A glutamate on a loop of the head-tail adaptor protein, our target, offers a nanobody both a negative charge and a place to hydrogen-bond. Around it lie strands bearing aromatic and charged side chains.

Target sequence: MATQARTDVFNDGLLAYGSVETKRIKGKAVGKVFSEAGRLYFAFMEARSSDYALAEGDNVSIDLKVKTPYEPGFSKRKPSQVVLEGEQYDVVSLDWDAGKTKLFWYLQKGGE

Starting nanobody: QVQLVESGGGLVQAGGSLRLSCAASGSTFRHYDVGWYRQAPGKQRELVAAITARSRAYYADSVKGRFTISRGNAKNTVYLQMNSLSVEDTAVYYCAADYVYVDISGNLRGVMDYWGQGTQVTVSS

Modelled complex:
Amino acid sequence: MATQARTDVFNDGLLAYGSVETKRIKGKAVGKVFSEAGRLYFAFMEARSSDYALAEGDNVSIDLKVKTPYEPGFSKRKPSQVVLEGEQYDVVSLDWDAGKTKLFWYLQKGGE
Amino acid sequence: QVQLVESGGGLVQAGGSLRLSCAASGSTFRHYDVGWYRQAPGKQRELVAAITARSRAYYADSVKGRFTISRGNAKNTVYLQMNSLSVEDTAVYYCAADYVYVDISGNLRGVMDYWGQGTQVTVSS
Repeated sequence: MATQARTDVFNDGLLAYGSVETKRIKGKAVGKVFSEAGRLYFAFMEARSSDYALAEGDNVSIDLKVKTPYEPGFSKRKPSQVVLEGEQYDVVSLDWDAGKTKLFWYLQKGGE
Repeated sequence: QVQLVESGGGLVQAGGSLRLSCAASGSTFRHYDVGWYRQAPGKQRELVAAITARSRAYYADSVKGRFTISRGNAKNTVYLQMNSLSVEDTAVYYCAADYVYVDISGNLRGVMDYWGQGTQVTVSS
């Protein structure tokens, strides 16, 4: 078997995670901006039929699935937004493996 | 950490072309997005072109169809081909790295921790 799978687990890039904040100019809301809370290396994952069944129950489409290292505390307060590869995504759901070594991110492109 | 050095600037007549290079150091360059910014005297710095780590390109409306951004991962270099230059393109051009994205309002944003020193482009009429 190839021996470098472990060294390549999170080698597809760097994502930024965070939230959306309302930008205001002179007290008037003029838009929403991404507010970065942190960064993680990630790898792309193939979506499975069970992943679509999860999204289909809420009539929500999943555009992308990625994995990252596990971050304590995200089970209680997950980030709402992710930026990777030039696009901003809503975090639909966040899951983890039994050993809490990885997070699985289910992402949907907002709007268009 | 990444360090960036621009080259290829100079004087060119209107209608002419230039190719700028942004040479990067650091083994993690392949994970960064790169943007070309420009700043004319008395004006704010503006993002004119950007390329993601996986080579997706974005352009400001003012340069679409005239500028082309590309990257050569083997040489850790990002290029900006500038064609059909006009006097309005005169500026100091900077490359910058970290990440770019189109926000939920459709606006191209750059979040850049690493900057080059800049290279002057002067377009004469």

Numbering runs sequentially along each chain, without an antibody scheme. The glutamate is target E85, which faces the binder's CDR2 loop, while CDR1 sits by target Y41 and CDR3 reaches across target V83.

Every structure and outcome here is a computer model's estimate of binding, with nothing measured. Each mutant makes substitutions in the baseline, the best binder so far.

## Positions 54 and 104

Problem: R54 in CDR2 forms a salt bridge with target D12 and touches F44 and E85, while I104 in CDR3 meets target Q88. What follows from R54->Y with I104->H?

Solution: The mutant scores below the baseline, with no reliable pose. Losing the charge pair may contribute, but the substitutions cannot be separated.

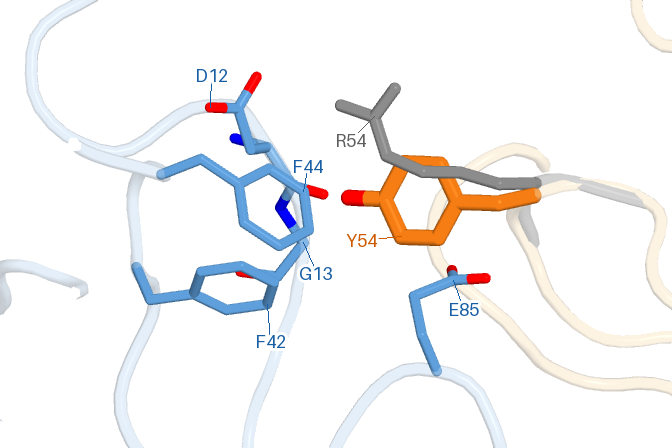
R54->Y on the baseline's pose near target D12, F44 and E85, with the old side chain gray, the new orange and target residues blue. Dashes in these pictures mark polar contacts in a single prediction; the discussion ignores those that don't recur across predictions.

## Positions 28 and 31

Problem: In CDR1, T28 grazes target Y41, and H31 rests against target N11, G13 and Y41. What do T28->S and H31->L do?

Solution: They are predicted to strengthen binding greatly, and both enter the baseline. S28 hydrogen-bonds to target Y41. L31 keeps histidine's partners, adds target T7 and makes a backbone hydrogen bond with target L14. Leucine may seat the loop better, as binder Y32 now meets Y41 too.

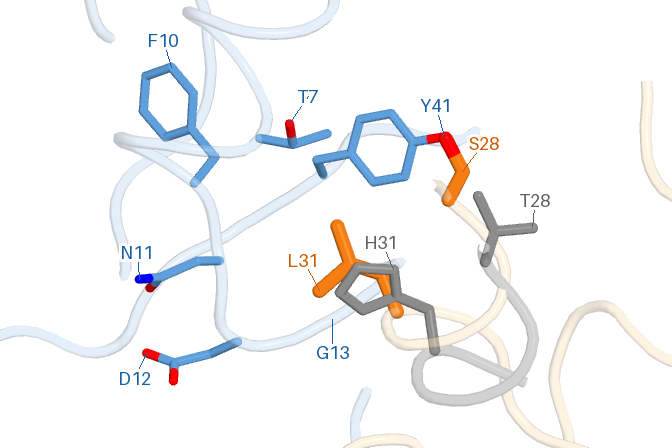
H31->L and T28->S beside target T7, N11, G13 and Y41.

## Position 111

Problem: V111 in CDR3 only brushes target E36 and R39. Does V111->G matter?

Solution: The prediction hardly moves, and valine stays. Glycine still skims R39, so the side chain probably adds little.

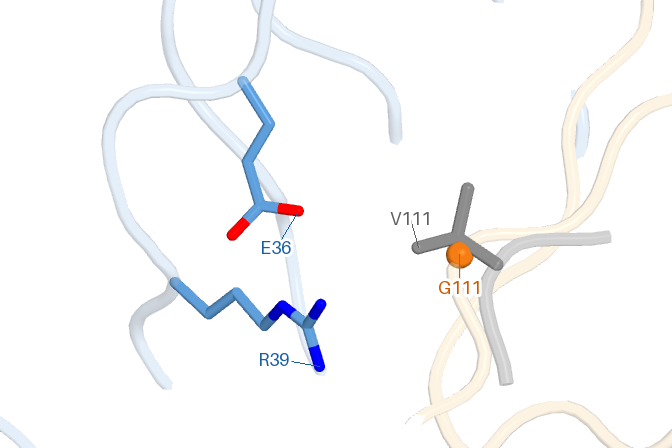
V111->G near target E36 and R39.

## Positions 52 and 113

Problem: T52 in CDR2 hydrogen-bonds to target E85, and D113 in CDR3 pairs with target R39. How do T52->L and D113->Y fare?

Solution: They come out far behind in the prediction. L52 touches target E85 and G86 without the hydrogen bond, Y113 finds no lasting partner, and several CDR1 contacts vanish. Covering a carboxylate with hydrocarbon may be costly, though the tyrosine could share the blame.

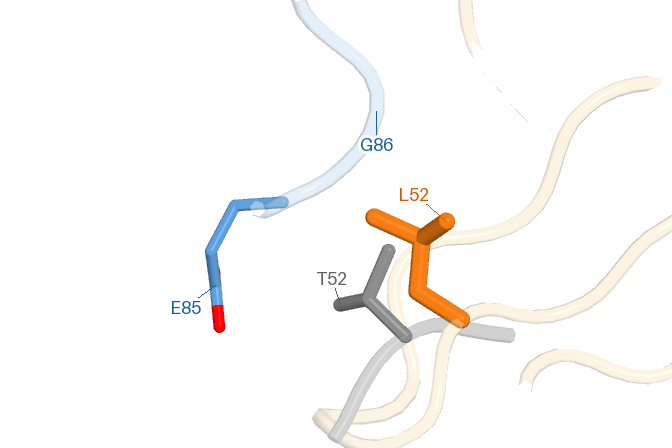
T52->L beside target E85 and G86.

## Position 99

Problem: Y99 in CDR3 lies against target A16, E36, R39 and V83, and hydrogen-bonds to E36. What happens when Y99->F removes its hydroxyl?

Solution: Binding is predicted to weaken sharply, and no dependable pose emerges. Since the ring remains, the hydroxyl's bond to E36 is probably important.

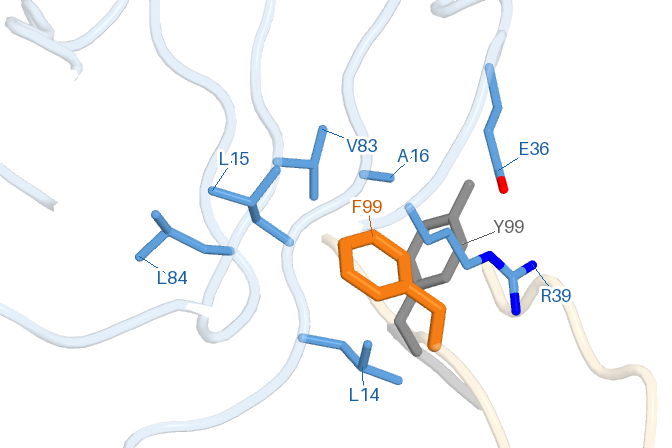
Y99->F among target A16, E36, R39 and V83.

## Position 104

Problem: In this baseline, I104 leans on target V20 and K32. What does I104->P change?

Solution: The mutant scores about level and is set aside. Proline only grazes target K32 and Q88, suggesting that isoleucine's packing is dispensable.

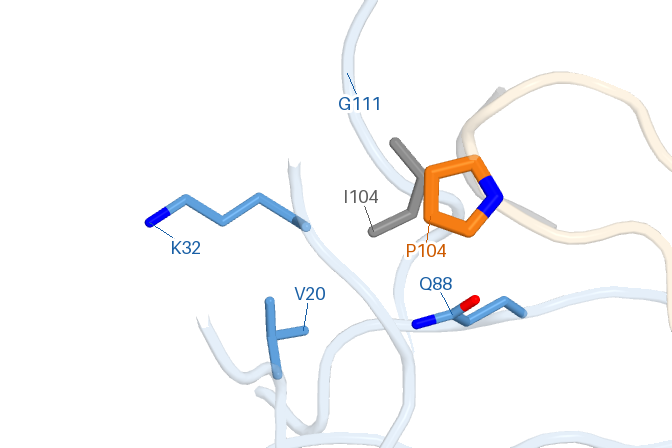
I104->P near target V20, K32 and Q88.

## Positions 101 and 113

Problem: Y101 in CDR3 covers target F34, V83 and G86, while D113 pairs with target R39. What about Y101->R with D113->L?

Solution: The pair scores far below the baseline and cannot be placed with confidence. A charge plausibly suits that nonpolar patch poorly, although neither substitution is isolated.

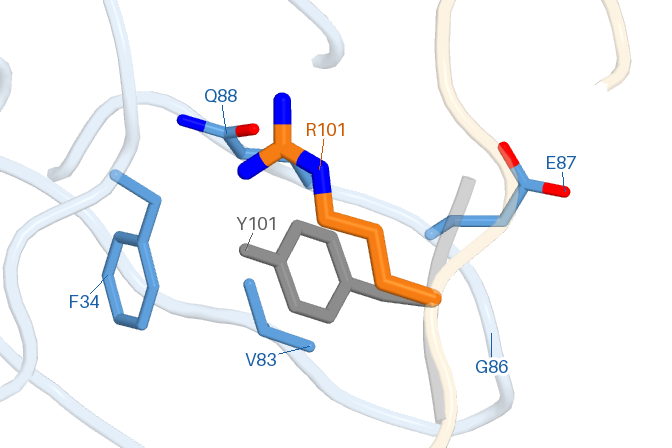
Y101->R on the baseline's pose, by target F34, V83 and G86.

## Positions 31 and 101

Problem: L31 contacts target T7, N11, G13 and Y41, and Y101 covers the patch around target V83. Where do L31->T and Y101->V land?

Solution: They come out far behind in the prediction, with the pose unresolved. Shorter, beta-branched side chains may leave either site underfilled.

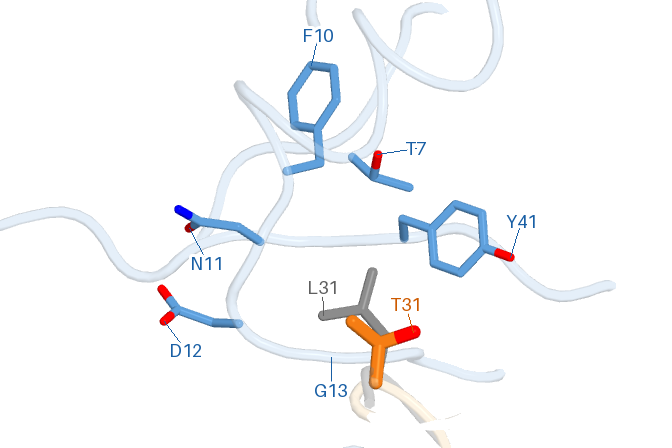
L31->T on the baseline's pose, by target T7, N11 and Y41.

## Position 99 again

Problem: Y99 combines ring packing with a hydrogen bond to target E36. How does Y99->Q compare?

Solution: It is predicted to weaken binding greatly and yields no trustworthy pose. Glutamine can donate a hydrogen bond, but probably lacks tyrosine's reach and flat surface.

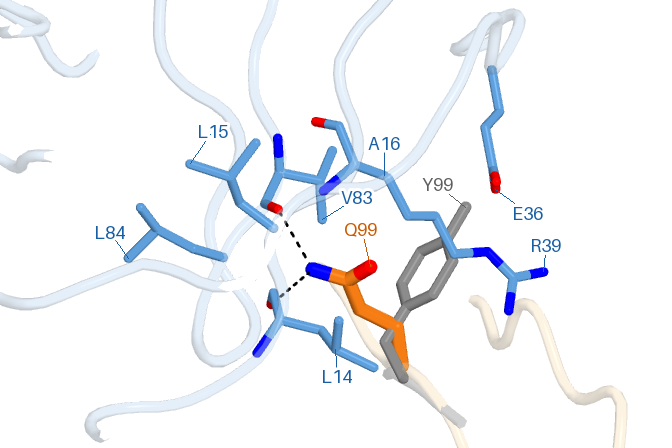
Y99->Q among target A16, E36, R39 and V83.

## Position 54

Problem: R54 pairs with target D12 and lies along target F44 and E85. What does R54->N do?

Solution: This mutant scores far below the baseline, its placement uncertain. Short, neutral asparagine presumably supplies neither the salt bridge nor the long packing surface.

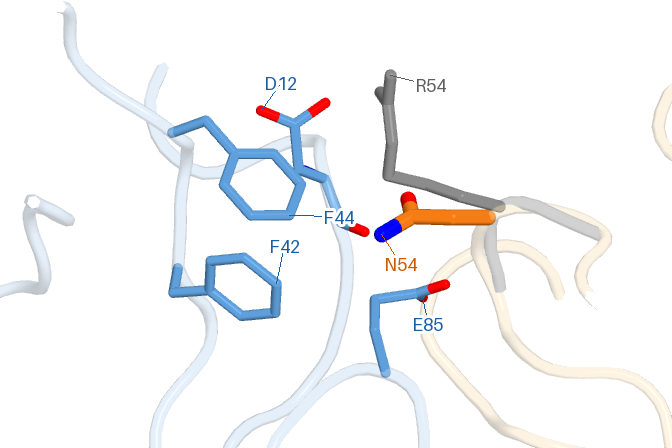
R54->N on the baseline's pose, by target D12, F44 and E85.

## Position 113

Problem: D113 makes a salt bridge with target R39. What is the effect of D113->G?

Solution: The mutant comes out ahead in the prediction and becomes the baseline. G113 has no stable target contact, so the contacts do not explain the gain. Perhaps glycine relaxes the loop while binder D98 still pairs with R39.

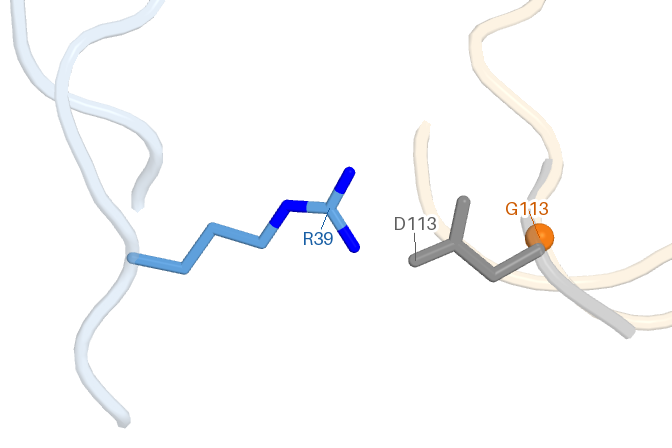
D113->G beside target R39.

## Position 101

Problem: The ring of Y101 rests on target F34, V83 and G86. How does Y101->K fare alone?

Solution: Binding is predicted to weaken greatly, with no convincing pose. A flexible, charged chain is likely a poor cover for this nonpolar surface.

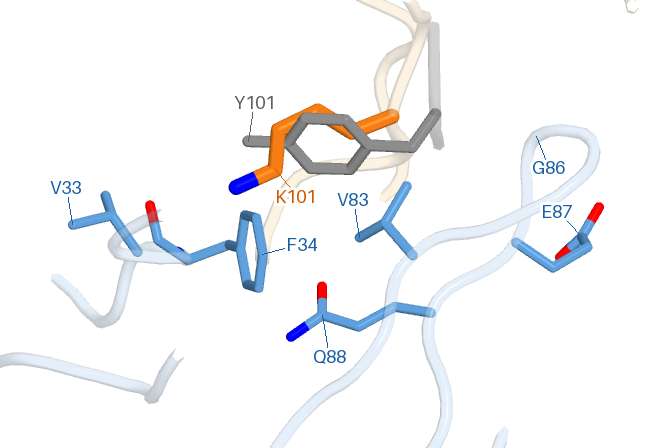
Y101->K on the baseline's pose, by target F34, V83 and G86.

## Positions 28 and 52

Problem: S28 now just brushes target T7 and Y41, while T52 hydrogen-bonds to target E85. What comes of S28->N with T52->D?

Solution: Together they score far below the baseline and give no reliable pose. Repulsion between the new aspartate and E85 is plausible, though untested alone.

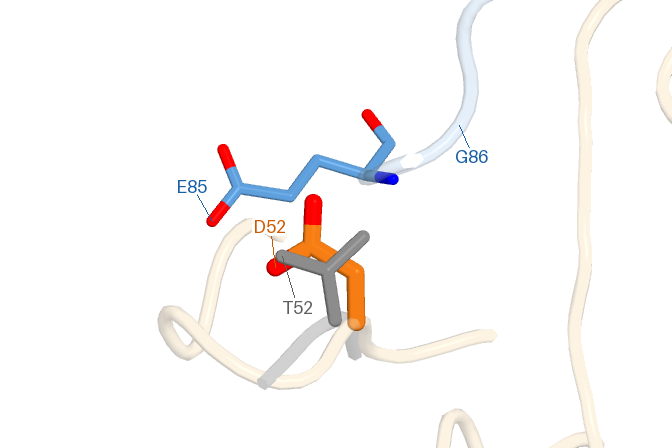
T52->D beside target E85 and G86.

## Position 32

Problem: Y32 in CDR1 both leans on and hydrogen-bonds to target Y41. Does Y32->N shift the prediction?

Solution: It is essentially a tie, and tyrosine stays. N32 skims target L14 and Y41, while binder R56 gains packing against target E87. The ring's contacts seem replaceable.

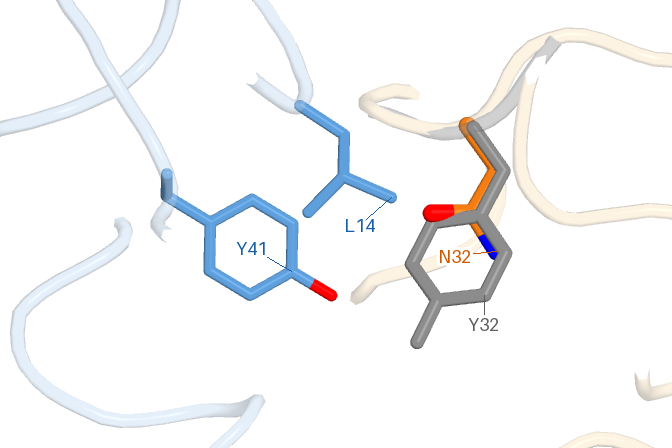
Y32->N near target L14 and Y41.

## Positions 99 and 101

Problem: Y99 bonds to target E36, Y101 touches target F34, and both meet target V83. What happens with Y99->F and Y101->L?

Solution: The mutant comes out far behind in the prediction, without a settled pose. Given the earlier result for Y99->F, its missing hydroxyl could be explanation enough.

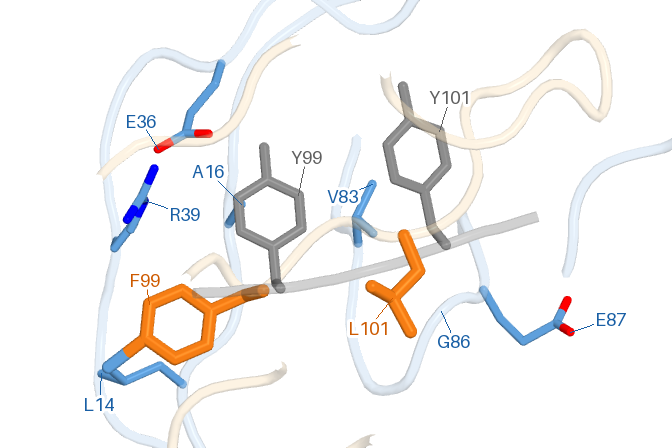
Y99->F and Y101->L among target E36, R39, V83 and G86.

## Position 28

Problem: S28 lightly touches target T7 and Y41. What if S28->T restores the starting residue?

Solution: Predicted binding is about unchanged, and serine stays. Threonine rests against Y41. The tie suggests that H31->L supplied most of the earlier CDR1 gain.

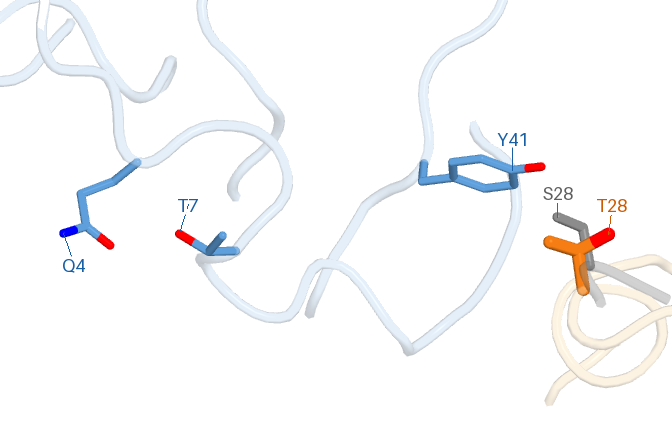
S28->T near target Q4, T7 and Y41.

## Position 101 again

Problem: Y101 spans target F34, V83 and G86. What does Y101->L do by itself?

Solution: It scores below the baseline, though less severely than lysine does. Leucine retains only V83, so nonpolar character appears to help without replacing the ring's breadth.

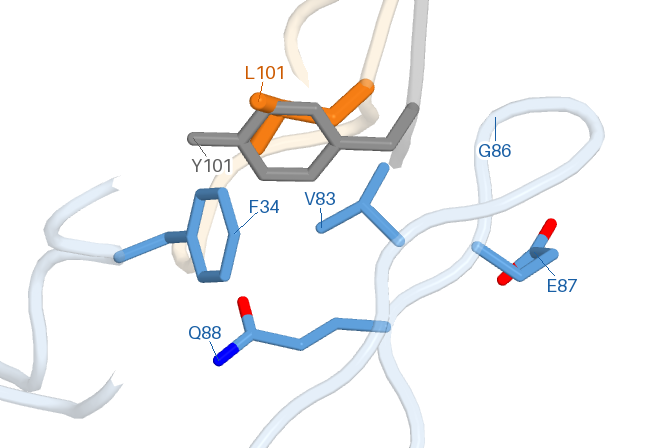
Y101->L by target F34, V83 and G86.

## Position 58

Problem: Y58 in CDR2 lies on target G86 and hydrogen-bonds to target E87. Where does Y58->L rank?

Solution: It scores roughly even and is not kept. Leucine grazes G86, binder R56 gains packing against E87, and binder Y32 loses its hydrogen bond to target Y41. The Y58 hydroxyl appears optional.

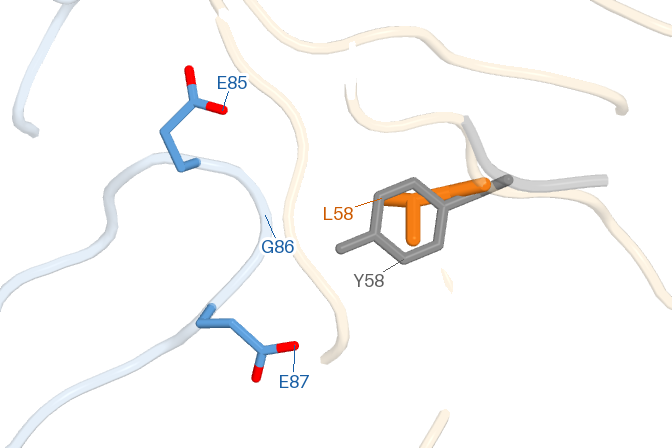
Y58->L beside target E85, G86 and E87.

## Positions 28 and 101

Problem: S28 skims target T7 and Y41, and Y101 covers target F34, V83 and G86. What do S28->N and Y101->T yield?

Solution: They are predicted to weaken binding greatly. N28 lies against Y41 and hydrogen-bonds to it, while T101 reaches only V83. The lost ring is the likelier cause, judging by the single substitutions there.

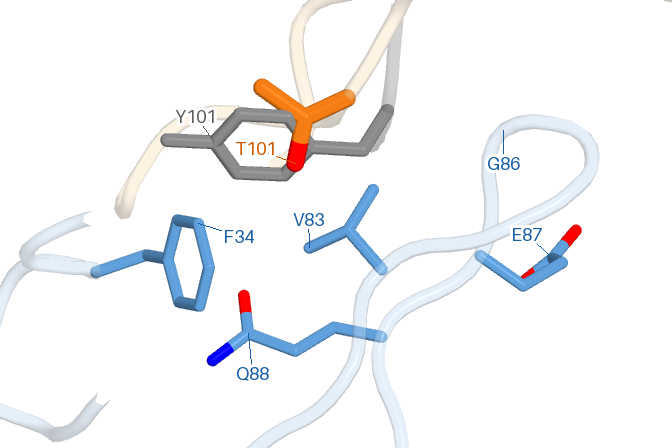
Y101->T by target F34, V83 and G86.

## What this target wants

The best design carries T28->S, H31->L and D113->G. It scores far above the start, with a confidently modelled interface.

Final sequence: QVQLVESGGGLVQAGGSLRLSCAASGSSFRLYDVGWYRQAPGKQRELVAAITARSRAYYADSVKGRFTISRGNAKNTVYLQMNSLSVEDTAVYYCAADYVYVDISGNLRGVMGYWGQGTQVTVSS

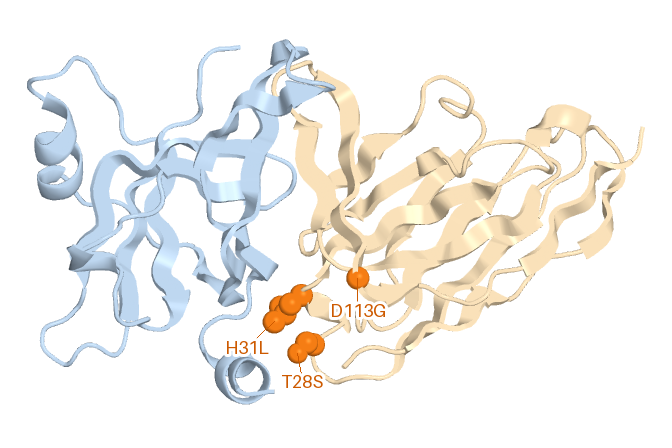
The final complex, target pale blue and binder pale orange, with side chains that differ from the start as orange spheres.

The predictions favor two tyrosines in CDR3: Y99, whose hydroxyl reaches target E36, and Y101, whose ring covers target F34, V83 and G86. In CDR2 they favor long, positive R54 opposite target D12 and, on evidence from paired substitutions only, a small hydrogen-bond donor at 52 beside target E85. In CDR1 they point to leucine at 31, between target T7 and Y41.

Binder position 113 does better with glycine than aspartate, despite the lost salt bridge, and positions 28, 32, 58, 104 and 111 tolerate the single substitutions tried. For predicted binding, avoid removing the hydroxyl or ring at 99, putting a positive or smaller side chain at 101, or replacing the arginine at 54, and be wary of an acidic or bulky nonpolar residue at 52.